Student: What surface does this minibinder cover? The target is a Bacillaceae protein containing a type IV restriction endonuclease Mrr domain.

Target sequence: MELLSREKSKKPLDRTRSGFMGECLVLAKLVSLGYTVKFADTTNQKGYDLIILDTDKKIEVKHIQTSEPTSNDSFILKRSQAELDSFDNLVLIISNFTNDNGFNNLKYYIFSNHEIRSIFSNKGTSSGNFTFNLNKEGTKLASTDLSPFQDQWKKI

Starting binder: MTEEEFIQLLKEKVKKVGLDSEKFEKDLRKKFEETKDEKGPKEKAEGVVMVIVQAFKPHPNEFFNVAVDLAIDVINFIFDEHDKKQQ

Computed backbone of the complex, before any changes:
């Protein structure tokens, strides 16, 4: 059996794979919580990643991979995606890919569309991409305290 | 990595945490058969995620200890398989 085991790299995934990893982890978490959830239809460019089938709630997923103190501590969101109500909720998932095998390496923060739009109101541009930066301690997103949003699955 | 190598990799990880790796392998192979005609990587990944979540259902703490590691394996396999189909 040892011959079939492979040592895996601990370095972060590229941006494309990181995005897909986040979607898979949030899907897994939602299924574990009892939701009936699927990936969004790839032929439909609606600006969300997951859909809750019995309620039609549309979920956008953003993933930050962190290993202290790294440069990959932000995500980008188009203003129009939020303002056109392309999603009902945004889930921010933060993964820590260090060698700490004994601890939970995942944190989840759940926003309504309104809550994420409130964060936008302090950025000063009417269109385009916004970068949401995580502080070094991982406690604030674009100067907004994250703790009120942690594990707020009841919003979905 | 081949599909068989991937199945054995995940089976070993499930076995190491004390879960029923034989049932897991059976369920994973069944899911791969069910999804062999899927259009893209998201549908296959969805199936794999469902099998993993069901295998860990009795032991949710063990899932959180390995979730990032398992996700990396799933993502790398799915993307590598998808990249081969594009060629």
């Amino acid at each position: 059996m040892e011959l079939l085991s492979r040592e895996k790299s601990k370095k972060p995934l590229d941006r494309t794979r990181s995005g897909f990893m986040g979607e898979c982890l949030v899907l897994a978490k939602l299924v574990s919580l009892g939701y009936t959830v699927k990936f969004a239809d790839t032929t439909n460019q609606k600006g969300y990643d997951l859909i809750i089938l019995d309620t039609d709630k549309k979920i956008e997923v953003k993933h930050i991979q962190t290993s202290e103190p790294t440069s990959n501590d932000s995500f980008i969101l188009k203003r129009s995606q939020a303002e056109l109500d392309s999603f009902d909720n945004l889930v921010l998932i933060i993964s820590n890919f260090t060698n700490d095998n004994g601890f939970n390496n995942l944190k989840y923060y759940i926003f309504s569309n309104h809550e994420i739009r409130s964060i936008f109101s302090n950025k000063g541009t009417s269109s385009g991409n916004f970068t949401f930066n995580l502080n070094k301690e991982g406690t604030k997103l674009a100067s907004t305290d994250l703790s009120p949003f942690q594990d707020q699955w009841k919003k979905i | 990595m081949t599909e068989e190598e991937f199945i054995q990799l995940l089976k070993e990880k499930v076995k190491k945490v004390g879960l029923d790796s034989e049932k897991f392998e059976k369920d994973l192979r069944k899911k791969f058969e069910e999804t062999k005609d899927e259009k893209g990587p998201k549908e296959k990944a969805e199936g794999v995620v469902m099998v993993i979540v069901q295998a860990f259902k009795p032991h949710p703490n063990e899932f959180f200890n390995v979730a990032v590691d398992l996700a990396i394996d799933v993502i790398n396999f799915i993307f590598d398989e998808h990249d081969k189909k594009q060629q």

Tutor: It covers a largely hydrophobic helical face, including target Phe20, Met21, Cys24 and Ala28, with charged Arg17 and Glu23 alongside and Phe39 on a neighboring strand. The binder lays its third and fourth helices across it. All structures and binding changes here are computed predictions, not measurements. Each step mutates the reference, meaning the best binder so far.

Student: What does Val49Lys do in the third helix?

Tutor: Computed binding goes down sharply. Valine sits against target Cys24, Leu27 and Ala28, whereas the lysine variant cannot be placed reliably. Burying a charge in that nonpolar patch is the likely cost, so valine stays.

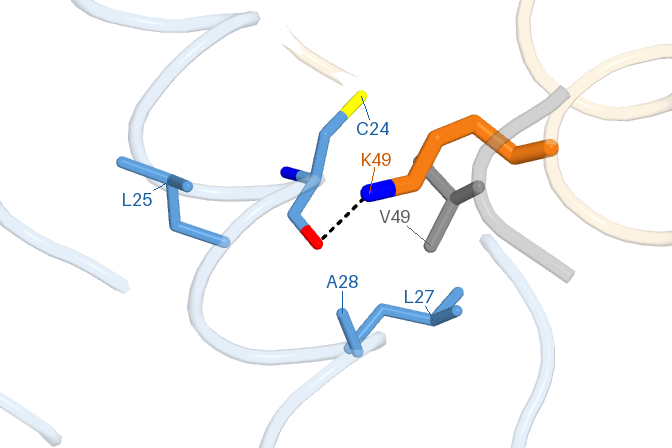
Val49Lys with target Cys24, Leu27 and Ala28; the old side chain is gray, the new one orange and the target residues blue. Here and below, any dashes link polar atoms that lie close in one sampled model; the discussion ignores those that don't recur across predictions.

Student: And Glu46Trp, on the same helix?

Tutor: The calculation disfavors it. Glutamate forms a salt bridge with target Lys38 and a hydrogen bond to the Phe39 backbone. Tryptophan gives up both, reaching target Phe20, Thr42 and Glu23. The binder shifts, and its Val49 and Met50 lose hydrophobic contacts. The gains apparently fail to cover the losses.

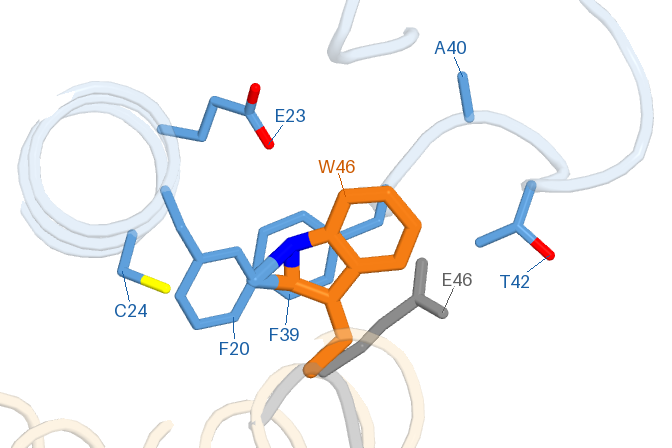
Glu46Trp with target Phe20, Glu23, Phe39 and Thr42, the old binder overlaid on the new pose.

Student: What about Glu12Phe in the first helix?

Tutor: Computed binding is essentially unchanged. Neither side chain keeps contact with the target, so the ring presumably has nothing to settle against.

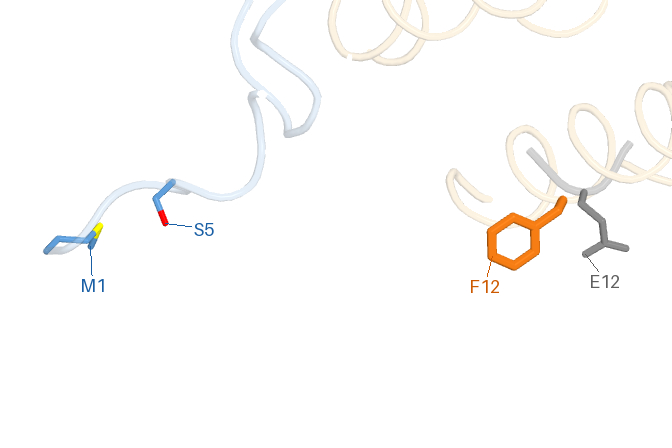
Glu12Phe with target Met1 and Ser5.

Student: How does Phe79Pro fare in the fourth helix?

Tutor: It is computed to be about neutral. Phenylalanine lies against target Thr16, Arg17 and Phe20; proline loses these contacts, and the binder moves. Proline also tends to disrupt helices, so the structure leaves this tolerance unexplained.

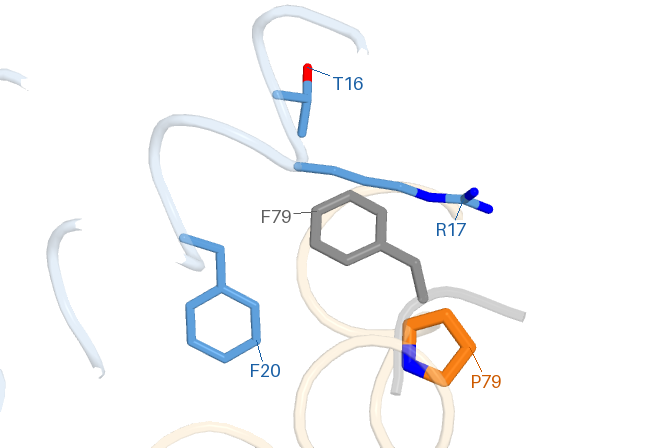
Phe79Pro with target Thr16, Arg17 and Phe20.

Student: And Lys15Gln, back in the first helix?

Tutor: Computed binding holds level. Neither residue engages the target steadily, and contacts lost by binder Glu46 and Val49 carry no evident cost. The starting design remains the reference.

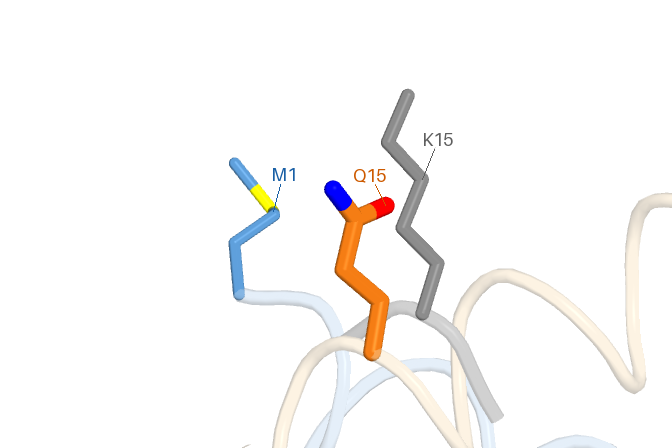
Lys15Gln with target Met1.

Student: What happens with Ala71Phe in the fourth helix?

Tutor: Computed binding goes up greatly, and this becomes the reference. Alanine touches target Met21 and Leu25, while phenylalanine spans Met21, Cys24 and Ala28, probably filling hydrophobic space that a methyl group cannot. The binder also resettles: its Glu46 and Val49 reach target Phe20, and the salt bridge to target Lys38 is lost.

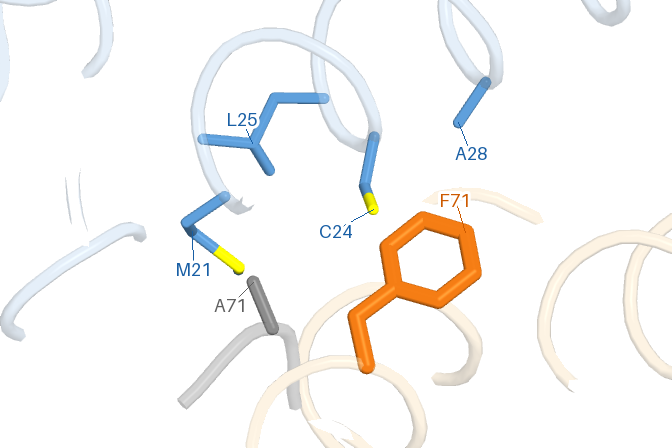
Ala71Phe with target Met21, Cys24, Leu25 and Ala28.

Student: What about Val68Tyr, a turn away?

Tutor: The calculation has no clear preference. Valine contacts target Leu25 and Phe103; tyrosine contacts Met21 and Leu25 in a shifted pose. Gains and losses elsewhere may cancel, and valine stays.

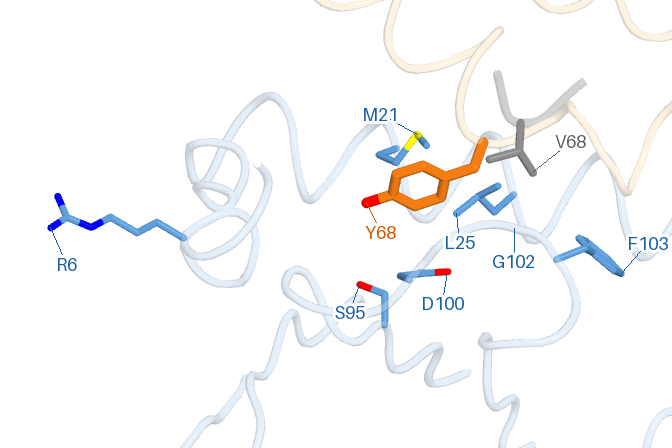
Val68Tyr with target Met21, Leu25 and Phe103.

Student: And Val68Glu?

Tutor: Again, computed binding hardly moves. Glutamate keeps valine's partners, target Leu25 and Phe103. The position may be exposed enough for a charged tip to remain in water.

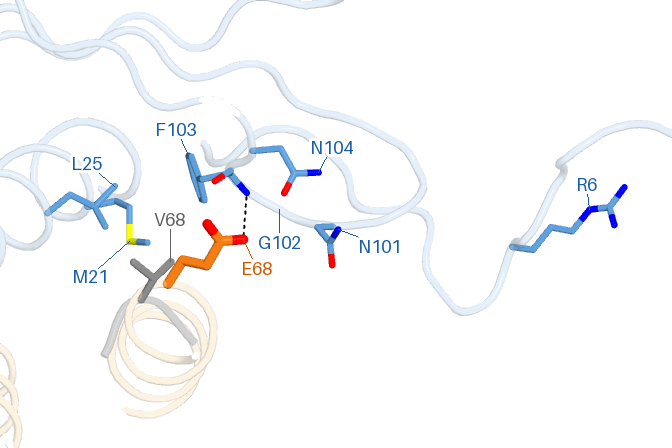
Val68Glu with target Leu25 and Phe103.

Student: What does Ile72Tyr do on that helix?

Tutor: The modelled interface improves, so this mutation joins Ala71Phe in the reference. Isoleucine touches target Met21 and Phe103. Tyrosine nestles among target Lys10, Leu13, Phe97 and Phe103 and hydrogen-bonds to the Lys11 backbone. Binder Asp69 also gains a salt bridge to target Lys10. A ring with a polar tip seems suited to this mix of nonpolar side chains and loop backbone.

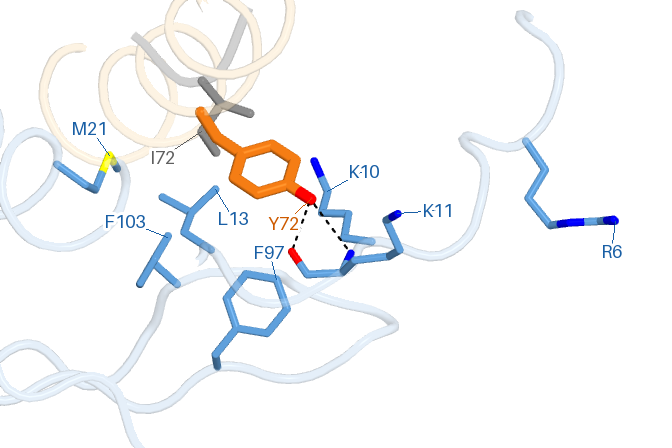
Ile72Tyr with target Lys10, Lys11, Leu13, Phe97 and Phe103.

Student: How about Met50Trp in the third helix?

Tutor: Computed binding stays about the same. Methionine rests on target Leu27 and Phe39, while tryptophan leans on Lys38 instead. The extra bulk seems only to exchange partners, and it is not kept.

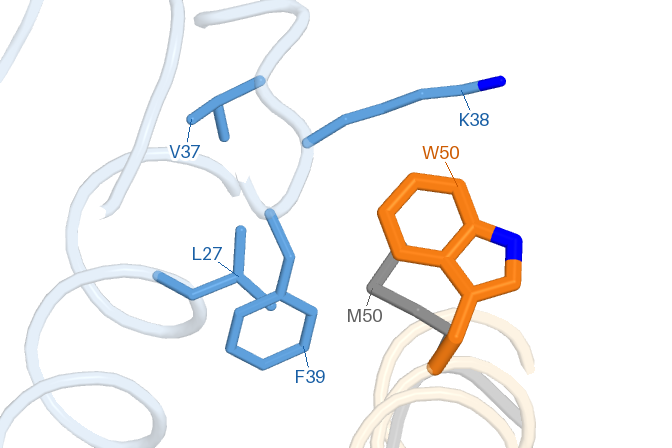
Met50Trp with target Leu27, Lys38 and Phe39.

Student: And Glu12Gly?

Tutor: This step is neutral in the calculation. Like glutamate and phenylalanine here, glycine makes no lasting target contact, which fits a position outside the interface.

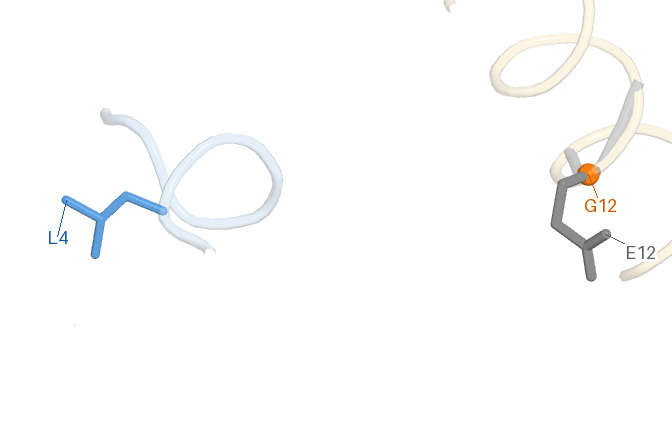
Glu12Gly with target Leu4.

Student: What comes of Phe79Leu?

Tutor: It is computed to be unfavorable. In the current reference, phenylalanine touches target Arg17. Leucine touches both Arg17 and Phe20, but the binder shifts and its third-helix contacts rearrange, with Val49 leaving target Phe39. The local contacts do not explain the drop; the wider movement might.

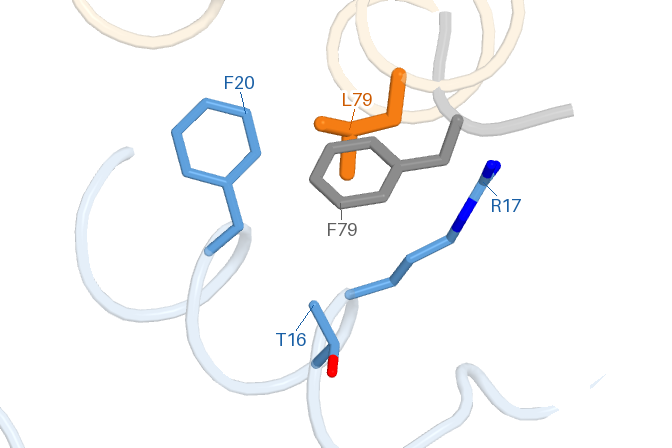
Phe79Leu with target Thr16, Arg17 and Phe20.

Student: And Asn76Phe, also in the fourth helix?

Tutor: The modelled interface deteriorates. Asparagine hydrogen-bonds to target Arg17, whereas phenylalanine lies against target Leu13. Neighboring binder residues gain hydrophobic contacts, yet the lost polar bond appears to matter more.

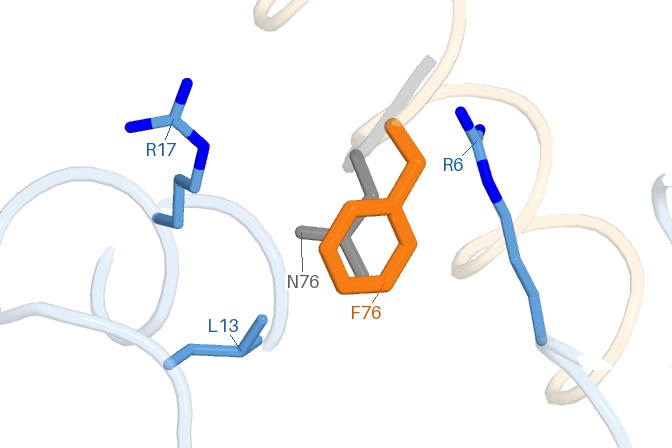
Asn76Phe with target Leu13 and Arg17.

Student: What does Lys42Gly do in the third helix?

Tutor: It leaves computed binding much as it is. Lysine lies along target Phe20 and pairs with Glu23, while glycine only grazes Phe20. The salt bridge may be worth little, as is common for those exposed to water.

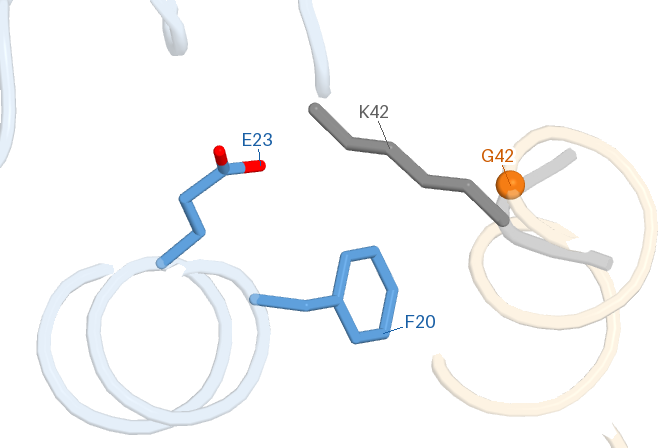
Lys42Gly with target Phe20 and Glu23.

Student: How about Phe64Trp in the fourth helix?

Tutor: The calculation rates the two alike. Phenylalanine contacts target Ala28, Lys29 and Leu106; tryptophan keeps Ala28 and swaps the others for Ser32. Either ring seems acceptable.

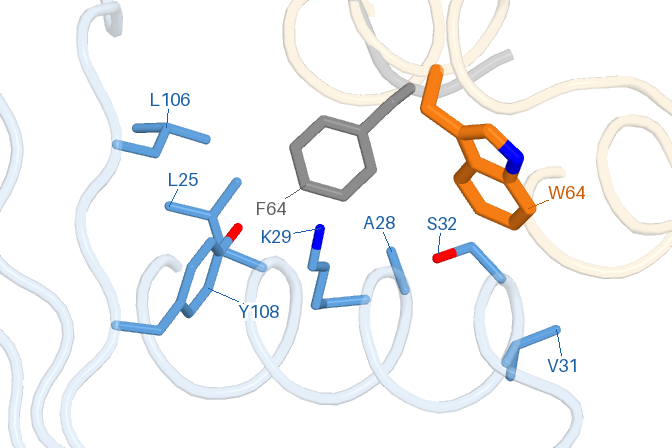
Phe64Trp with target Ala28, Lys29, Ser32 and Leu106.

Student: And Gly40Asn, in the loop before the third helix?

Tutor: There is no real change in computed binding. Glycine has no stable partner, and asparagine merely brushes target Thr42. Binder Glu43 gains a hydrogen bond to that threonine without evident benefit.

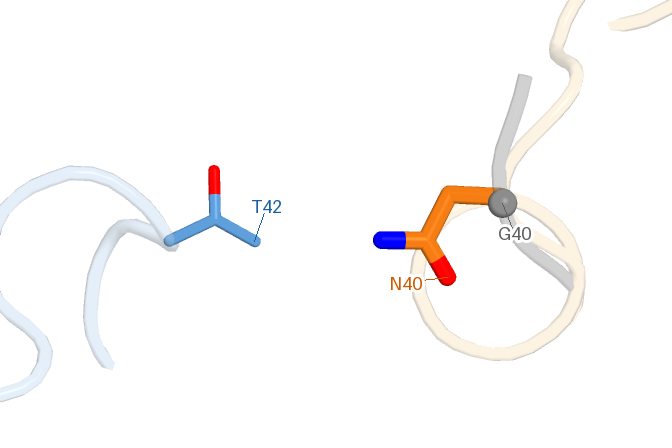
Gly40Asn with target Thr42.

Student: What about Phe79Thr?

Tutor: Computed binding goes down. Threonine still touches target Arg17, but the binder shifts much as with leucine, and its Val49 again leaves target Phe39. Phenylalanine may help hold this reference's pose. Proline's neutral result comes before Ala71Phe and Ile72Tyr, so the preference may depend on that background.

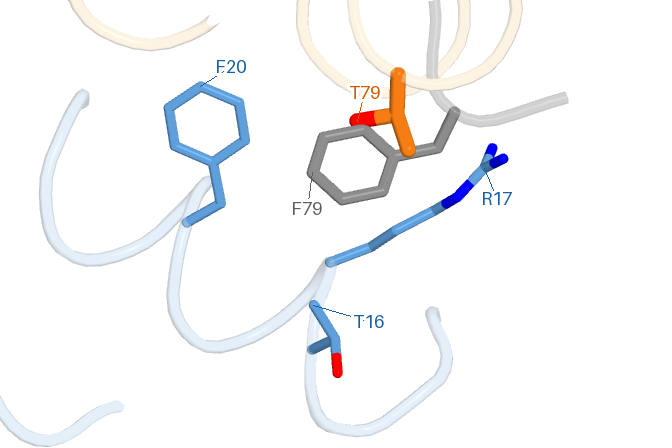
Phe79Thr with target Thr16, Arg17 and Phe20.

Student: Which design comes out best overall?

Tutor: The one carrying Ala71Phe+Ile72Tyr, whose predicted binding is far better than the start's, with a confidently modelled interface.

Its sequence: MTEEEFIQLLKEKVKKVGLDSEKFEKDLRKKFEETKDEKGPKEKAEGVVMVIVQAFKPHPNEFFNVAVDLFYDVINFIFDEHDKKQQ

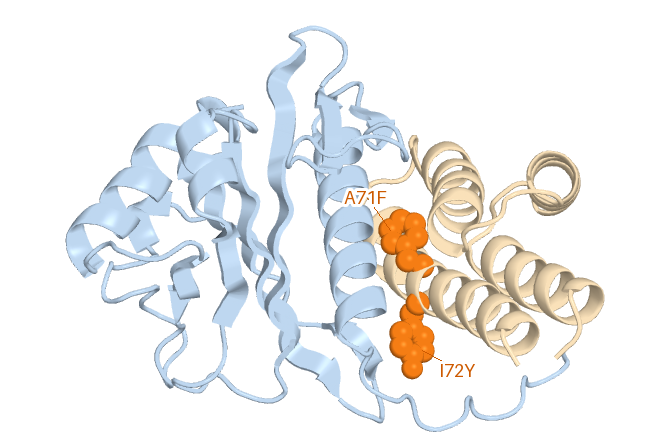
The final complex, with the target pale blue, the binder pale orange and the Ala71Phe+Ile72Tyr side chains as orange spheres.

Student: So what does this target want from a binder?

Tutor: The predictions favor a well-filled hydrophobic center. Binder position 71 does much better with phenylalanine than alanine against target Met21, Cys24 and Ala28. Binder Val49 supplies a compact nonpolar neighbor, and Met50, Val53 and Ile75 extend the hydrophobic surface, though the last two are never varied.

At the rim, they favor tyrosine at binder position 72, reaching the backbone of the target's loop, and asparagine at 76, hydrogen-bonding to target Arg17. Binder Asp80 and Asp83 also pair with that arginine, but their contribution is untested. In the final background, phenylalanine is preferred at 79.

Binder positions 12, 15, 40, 42, 50, 64 and 68 tolerate the mutations tried without gaining from them. What the predictions discourage is lysine at 49, tryptophan at 46, phenylalanine in place of the hydrogen bond at 76, and leucine or threonine at 79 once the rings at 71 and 72 are present.